The surface this nanobody covered was a patch of helices and neighboring loops on the DCUN1 domain of Defective in cullin neddylation protein AAR3, from Arabidopsis thaliana. It offered aromatic and other greasy side chains, interspersed with charged groups and exposed backbone. None of these binders was made or assayed, and both their structures and their binding effects are computed predictions.

The target sequence: MDSSPVSARFDIFEIYRRFCAIRSGQQLCNKKPCDGEESQRFNLSKEAITQLLYLVENKFQARNSIFDELFKLMSRLDLMVDFTEFTCFYDFVFFMCRENGQKNITISRAITAWKLVLAGRFRLLNRWCDFIEKNQRHNISEDTWQQVLAFSRCVHENLEGYDSEGAWPVLIDDFVEHMY

The starting nanobody: EVQLVESGGGVVQPGGSLRLSCAASGFTSGLSFDYWYRQAAGIERELIASINFQGKPRYVKSVKGRFTISRDNSENTMYLQMNSLRAEDTGLYYCAKLVVIYFDPDGDDLDVEFYWGQGTLVTVSS

Structure prediction before any mutation:
Amino acid sequence: MDSSPVSARFDIFEIYRRFCAIRSGQQLCNKKPCDGEESQRFNLSKEAITQLLYLVENKFQARNSIFDELFKLMSRLDLMVDFTEFTCFYDFVFFMCRENGQKNITISRAITAWKLVLAGRFRLLNRWCDFIEKNQRHNISEDTWQQVLAFSRCVHENLEGYDSEGAWPVLIDDFVEHMY
Amino acid sequence: EVQLVESGGGVVQPGGSLRLSCAASGFTSGLSFDYWYRQAAGIERELIASINFQGKPRYVKSVKGRFTISRDNSENTMYLQMNSLRAEDTGLYYCAKLVVIYFDPDGDDLDVEFYWGQGTLVTVSS
């Protein structure tokens, strides 16, 4: 049984803060031309995210209670007021829901995660999750995960705001056709 | 059956006050987030206040300092005290609740559900 200060260092809130700090550094580099020092900082950022992933995979018991931990973490964050913090949390959920050694998350974990994080934010959430459960056969990639957030912000319950000529992933286009 | 029912809406003059109630029935014990949303005509429903499962409130900037969310767990009722009302506060007010339905501690299964109330109308006009 681990009740030491070491287990406090693996608290999900601390992992979240480190994740967001690393993510913020990556965004800074991507938004301006990188010189030699900025390129080195970007590489150090990538190394930092790799080290964080190692800690999560080997020292945090994410598989046993990740959704309970994420639900409780939501209470400690100010997601309602700060959309930038929400987008970081949204990315963090994908990061934490990955199984060891996997780049994508399983369909069942993605559905659970979407129901948790997009509740009250995506009017079509239940229809989306039903569609995915019945029709999707491949694990969910990070790109798809991010595009679902973008989609949820663009469309109303009647699909008003959907641009059929937009560059949406095929899965989202298929969902819209399913809705018709 | 799970239900959320808002009450307390009405017509009030600018600068006035109203207290909204949200009675919850059919819920079992469990962790939840409680919310107030509002919807003005022609605008998407917006989240304005929340209270987490530990009782900590949060507010958007447009209502902070004027509105107070609270909860009485013994009566399964949530409240929104609205003071210093303005014309732009006019709209249909909804309570909402994110509830854990099922949790499997031996697996990574979690089932959550999001419930909406039916809405209560608040009109701020002179």

In the starting model, all three of the binder's variable loops (CDR1, CDR2 and CDR3) met at the target's Phe71. CDR3 also reached the target helix bearing Lys115 and Leu116, while the framework lay against the target's loop residues Met80, Gly120 and His156. A script chose the changes, applying each step to the running best.

The first step was N52F in CDR2, where the binder's asparagine rested against the target's Ser75 and hydrogen-bonded to its backbone. Predicted binding stayed about the same, so the starting design remained the running best. The new ring gave up the hydrogen bond and reached the target's Phe71, but the binder's Leu31 and Phe53 lost touch with that residue. The gains and losses probably canceled.

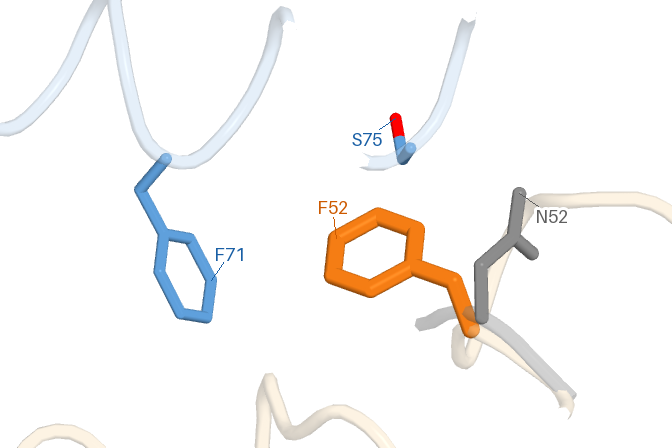
N52F beside the target's Phe71 and Ser75, with the old side chain in gray, the new one in orange and target residues in blue. Only one of the repeated predictions is pictured each time, with dashes for its possible hydrogen bonds; the text goes by what most predictions agree on, which may be fewer bonds.

Next came F33I, replacing a CDR1 ring that lay across the target's Phe71, Met74 and Ser75. The change was predicted to weaken binding and was dropped. Isoleucine reached only Phe71, suggesting that in this setting the smaller side chain covered too little of the helix.

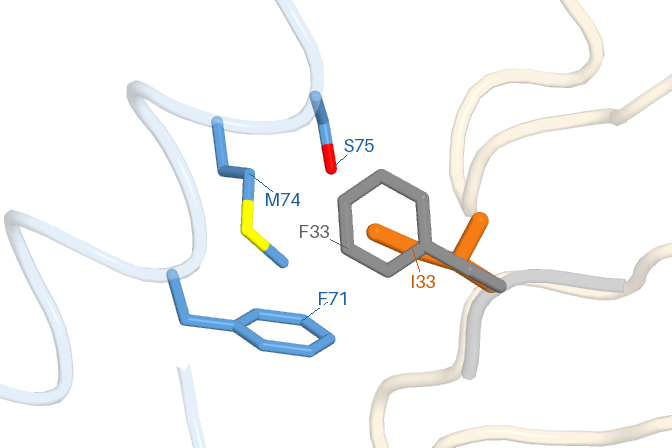
F33I with the target's Phe71, Met74 and Ser75.

L31W enlarged another CDR1 residue that touched the target's Phe71. It made little difference to predicted binding and was not kept. Tryptophan spread onto the target's Asp68 and Lys72 as well, but the binder's Leu98 came away from Phe71, perhaps offsetting the extra coverage.

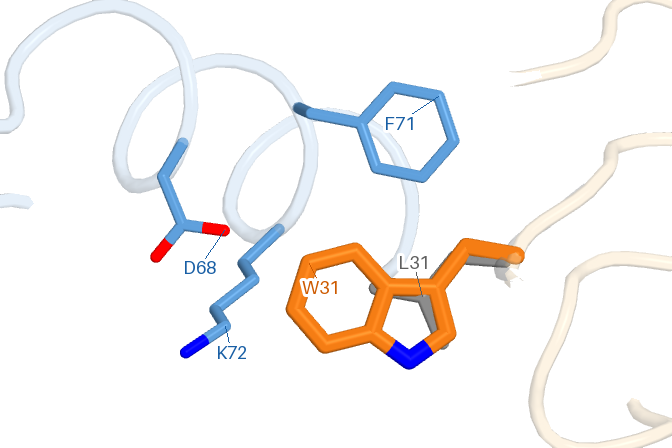
L31W with the target's Asp68, Phe71 and Lys72.

The fourth step combined R58K, V100L and D108E. In CDR2, Arg58 formed a salt bridge with the target's Asp78 and a hydrogen bond to the backbone of its Leu77. In CDR3, Val100 touched the target's Phe71, while Asp108 met its Phe67 and paired with its Arg109. Predicted binding was essentially unchanged, and the running best stood. Lysine kept only the packing against Asp78, and leucine stayed on Phe71. Glutamate preserved the Arg109 salt bridge but sat near the target's like-charged Glu99. These conservative swaps seemed to offer little that was new.

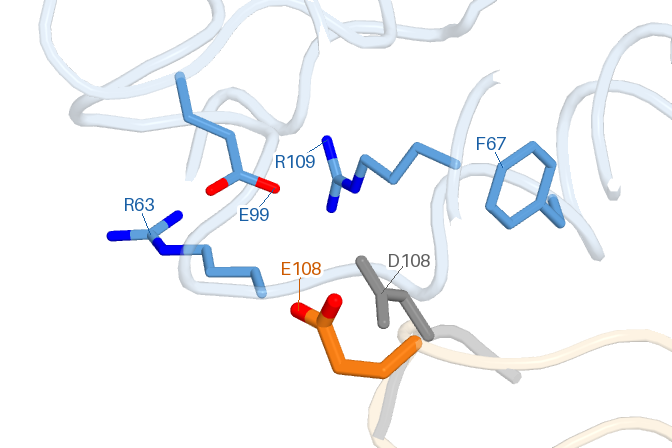
D108E among the target's Arg63, Phe67, Glu99 and Arg109.

F33G removed the binder's side chain spanning the target's Phe71, Met74 and Ser75 altogether. This was predicted to diminish binding sharply, and it was discarded. The binder could no longer be placed with confidence, so there were no reliable contacts to read. Glycine probably left a gap over the helix and may have loosened CDR1.

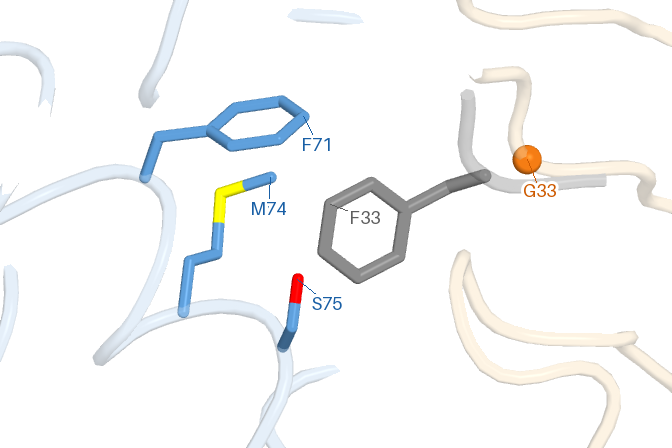
F33G with the target's Phe71, Met74 and Ser75.

Q54S shortened a CDR2 residue that only grazed the target's Ser75. It was predicted to weaken binding and was set aside. Serine grazed the same spot, while elsewhere the binder's Val60 left the target's Met80 and its Leu98 left the target's Phe71. Both losses had also occurred in the neutral fourth step, so the contacts did not explain the result.

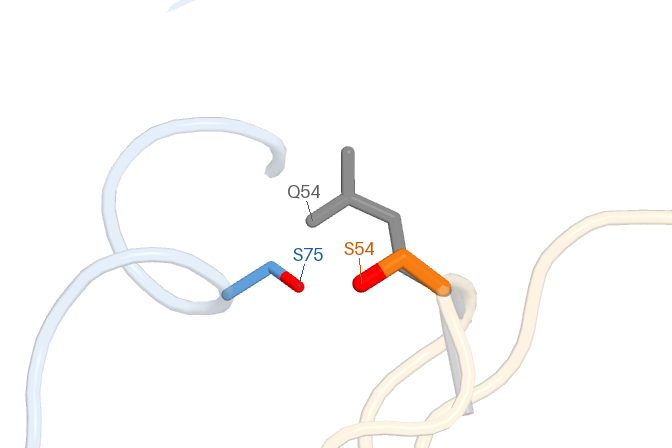
Q54S near the target's Ser75.

The seventh step paired N52F with R58K, changing binder residues that hydrogen-bonded to the target's backbone at Ser75 and Leu77. The pair left predicted binding roughly where it was, and neither was retained. Phenylalanine again reached the target's Phe71 as neighboring side chains withdrew. Lysine held the Leu77 hydrogen bond without the salt bridge to the target's Asp78, and the binder's Asp111 paired with the target's Lys115. It looked like another even trade.

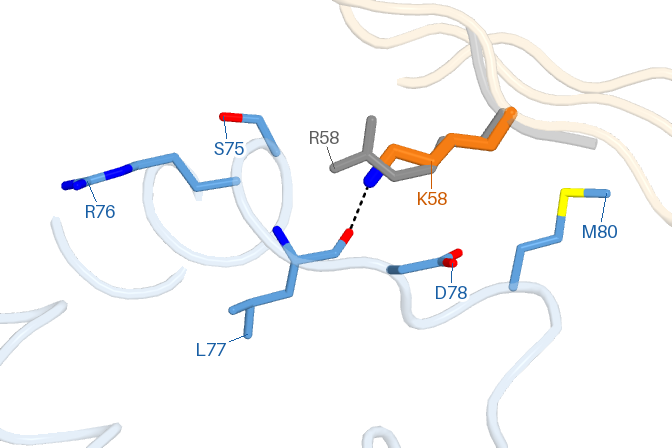
R58K with the target's Ser75, Arg76, Leu77, Asp78 and Met80.

F33I, N52W and F53Y then arrived together. All three original residues touched the target's Ser75, with the binder's Phe33 also on the target's Phe71 and Met74, and its Phe53 on the target's Phe71 and Lys72. The trio was predicted to diminish binding, leaving the starting design in place. Tryptophan covered Phe71, Met74 and Ser75, while isoleucine and tyrosine touched only Phe71. Covering the same surface from another position apparently was not equivalent, though the blame could not be divided.

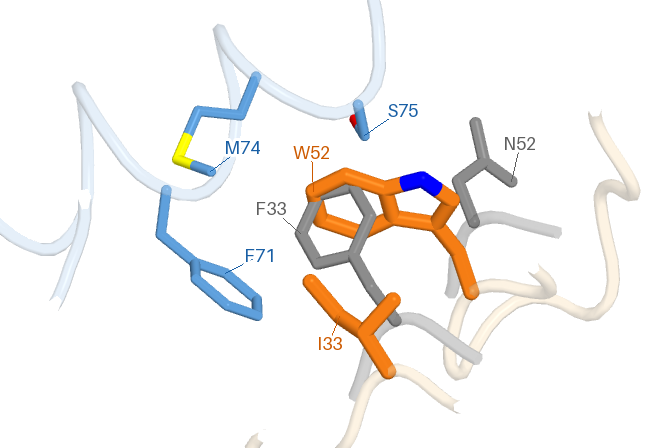
N52W and F33I with the target's Phe71, Met74 and Ser75.

The ninth step joined R58K to V112I. The binder's Arg58 engaged the target's Leu77 and Asp78, and Val112 in CDR3 lay against the target's Lys115 and Leu116. Together the changes were predicted to boost binding greatly, and this design became the running best. Isoleucine extended to the target's Thr112, while lysine only skimmed its loop. The binder's Tyr102 gained a hydrogen bond to the target's Asp68, and its Asp111 a salt bridge to the target's Lys115, although its Asp108 lost the bridge to the target's Arg109. Since R58K had appeared in two neutral combinations, a snugger CDR3 fit from isoleucine's extra carbon was a plausible cause, but V112I was never tried alone.

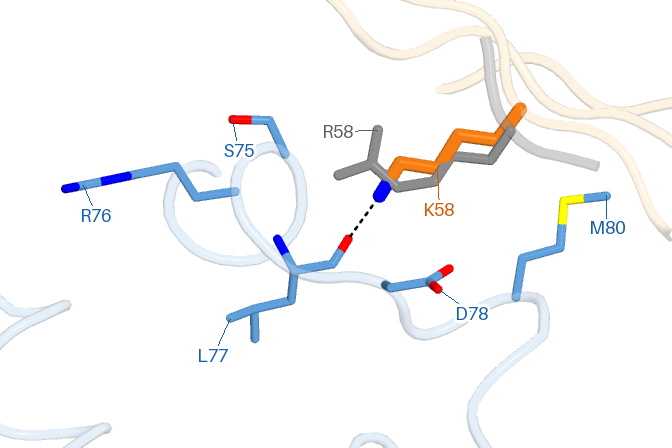
R58K beside the target's Ser75, Arg76, Leu77, Asp78 and Met80.

On that background came L31W, Q54Y and F114T. The binder's Leu31 touched the target's Phe71, its Gln54 brushed the target's Ser75, and Phe114 in CDR3 covered the target's Ala119 and Gly120. The set was predicted to weaken binding severely and was abandoned. No trustworthy arrangement of the complex emerged. L31W had been tolerated alone, which cast suspicion on the other two changes. Threonine, for instance, may have been a poor substitute for a flat ring lying over small loop residues.

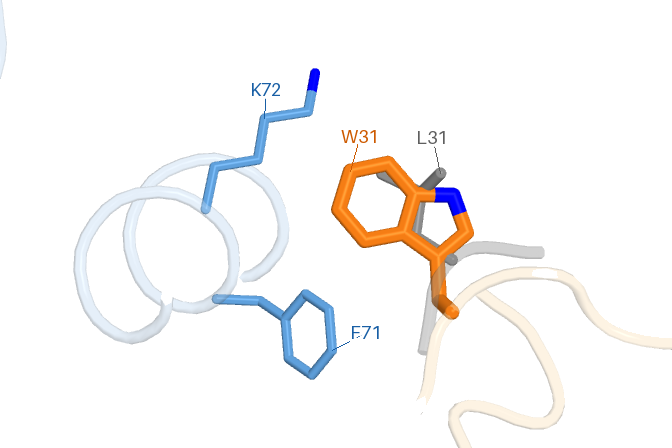
L31W with the target's Phe71 and Lys72.

D34M changed a CDR1 residue that had no lasting contact with the target. It was predicted to strengthen binding slightly and was carried forward. Methionine made no lasting contact either, but the binder's nearby Tyr37 now pressed against the target's Gly120. The effect was presumably indirect, perhaps from replacing a charge with a side chain that settled better within the binder.

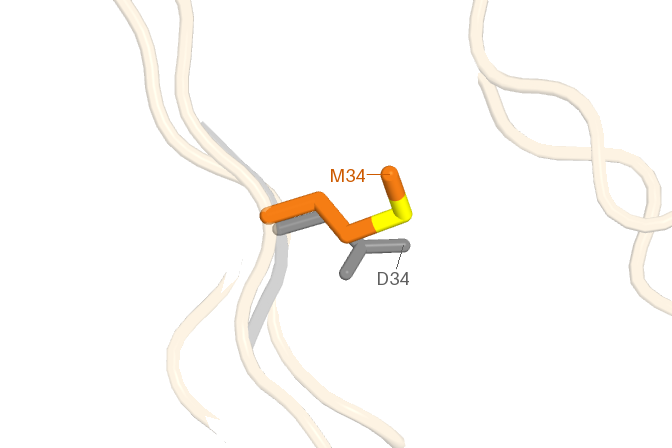
D34M, with no target residue close enough to be drawn.

The twelfth step tried N52F with K56I, both in CDR2. The binder's Asn52 still held the backbone of the target's Ser75, whereas its Lys56 had no consistent partner on the target. Predicted binding hardly moved, and the running best stayed. Once more the new ring reached the target's Phe71 while the binder's Leu31 and Phe53 lost it, and isoleucine found no steady contact. The recurring pattern suggested side chains competing for limited space.

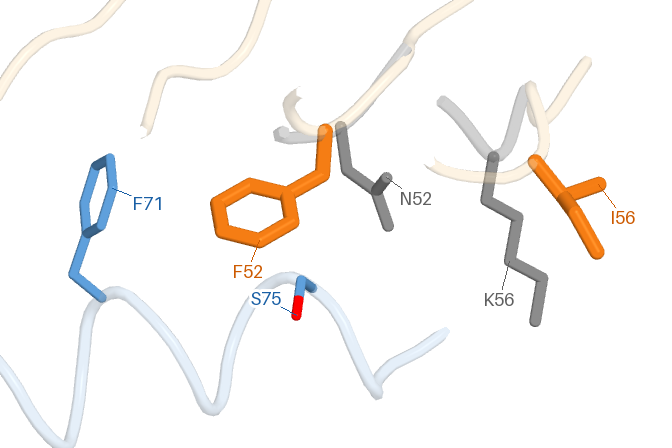
N52F and K56I with the target's Phe71 and Ser75.

F33I, V100L and D108S followed. The binder's Phe33 spanned the target's Phe71, Met74 and Ser75, its Val100 touched the same Phe71, and its Asp108 by now rested on the target's Asn64. This combination was predicted to boost binding a little, and all three changes were kept. Isoleucine held Ser75 as well as Phe71 this time, leucine added the target's Asp68, and serine had no stable contact. The binder's Glu113 also gained a salt bridge to the target's Lys115. F33I had been unfavorable alone in the starting design, so its cost was probably eased or outweighed by the accompanying or earlier changes.

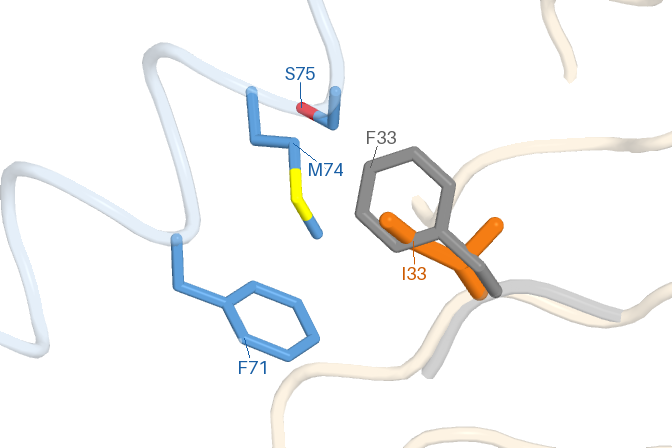
F33I beside the target's Phe71, Met74 and Ser75.

The next step combined L31V, L100W and F114Y. The binder's Leu31 lay on the target's Phe71 and Lys72, its Leu100 on the target's Asp68 and Phe71, and its Phe114 on the target's Ala119 and Gly120. The changes were predicted to diminish binding drastically and were not adopted. The modeled placement was too uncertain to interpret. Tryptophan may have crowded the helix, valine may have fallen short of it, or tyrosine's hydroxyl may have fitted poorly against the loop.

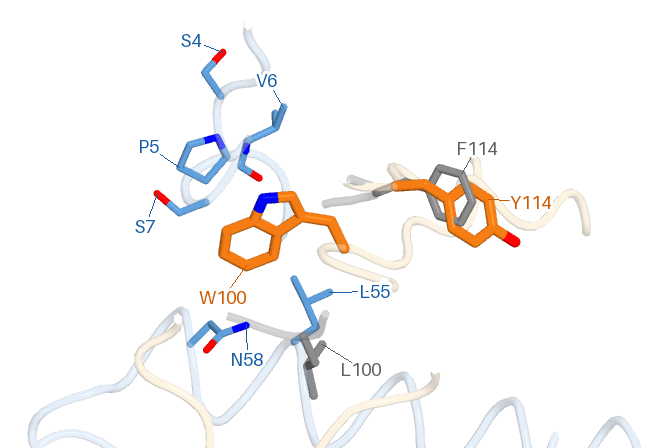
L100W and F114Y, with the old binder laid onto the new pose and the target's Ser4, Pro5, Val6, Ser7, Leu55 and Asn58 drawn.

The best design overall came from the thirteenth step. Its accumulated changes, F33I, D34M, R58K, V100L, D108S and V112I, were predicted to strengthen binding greatly over the start, and its interface was modeled with confidence.

Its sequence: EVQLVESGGGVVQPGGSLRLSCAASGFTSGLSIMYWYRQAAGIERELIASINFQGKPKYVKSVKGRFTISRDNSENTMYLQMNSLRAEDTGLYYCAKLVLIYFDPDGSDLDIEFYWGQGTLVTVSS

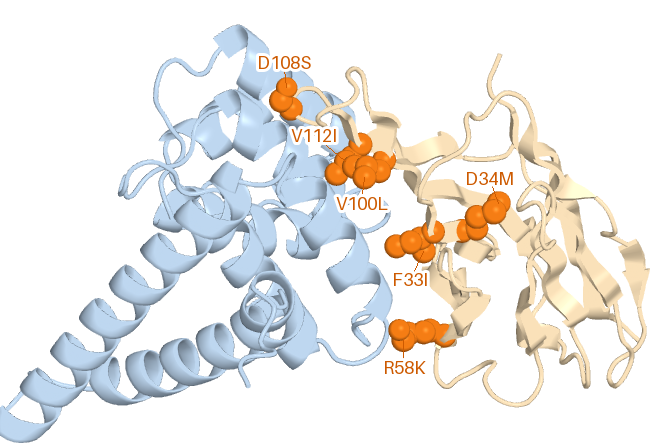
The whole final complex, with the target in pale blue, the binder in pale orange and the side chains that differ from the start as orange spheres.

For this target, the predictions favored a hydrophobic cluster around its Phe71, supplied by the binder's Leu31, Ile33, Leu98 and Leu100, with the binder's Phe53 alongside. The best model also placed the binder's Ile112 against the target's Thr112, Lys115 and Leu116, and its aromatic Phe114 over the target's Ala119 and Gly120. The framework's greasy Leu47 and Val60 covered the target's Met80. Polar groups completed the fit: the binder's Tyr37, Asn52 and Lys58 bonded to target backbone, its Tyr102 to the target's Asp68, and its acidic Asp111 and Glu113 paired with the target's Lys115.

The predictions argued against glycine at binder position 33 and serine at 54, and accepted isoleucine at 33 only in suitable company. Larger aromatics at binder positions 31 and 52 brought no gain. Both combinations that replaced the binder's Phe114 fared very badly, so keeping that ring was the cautious reading, although its role was never isolated.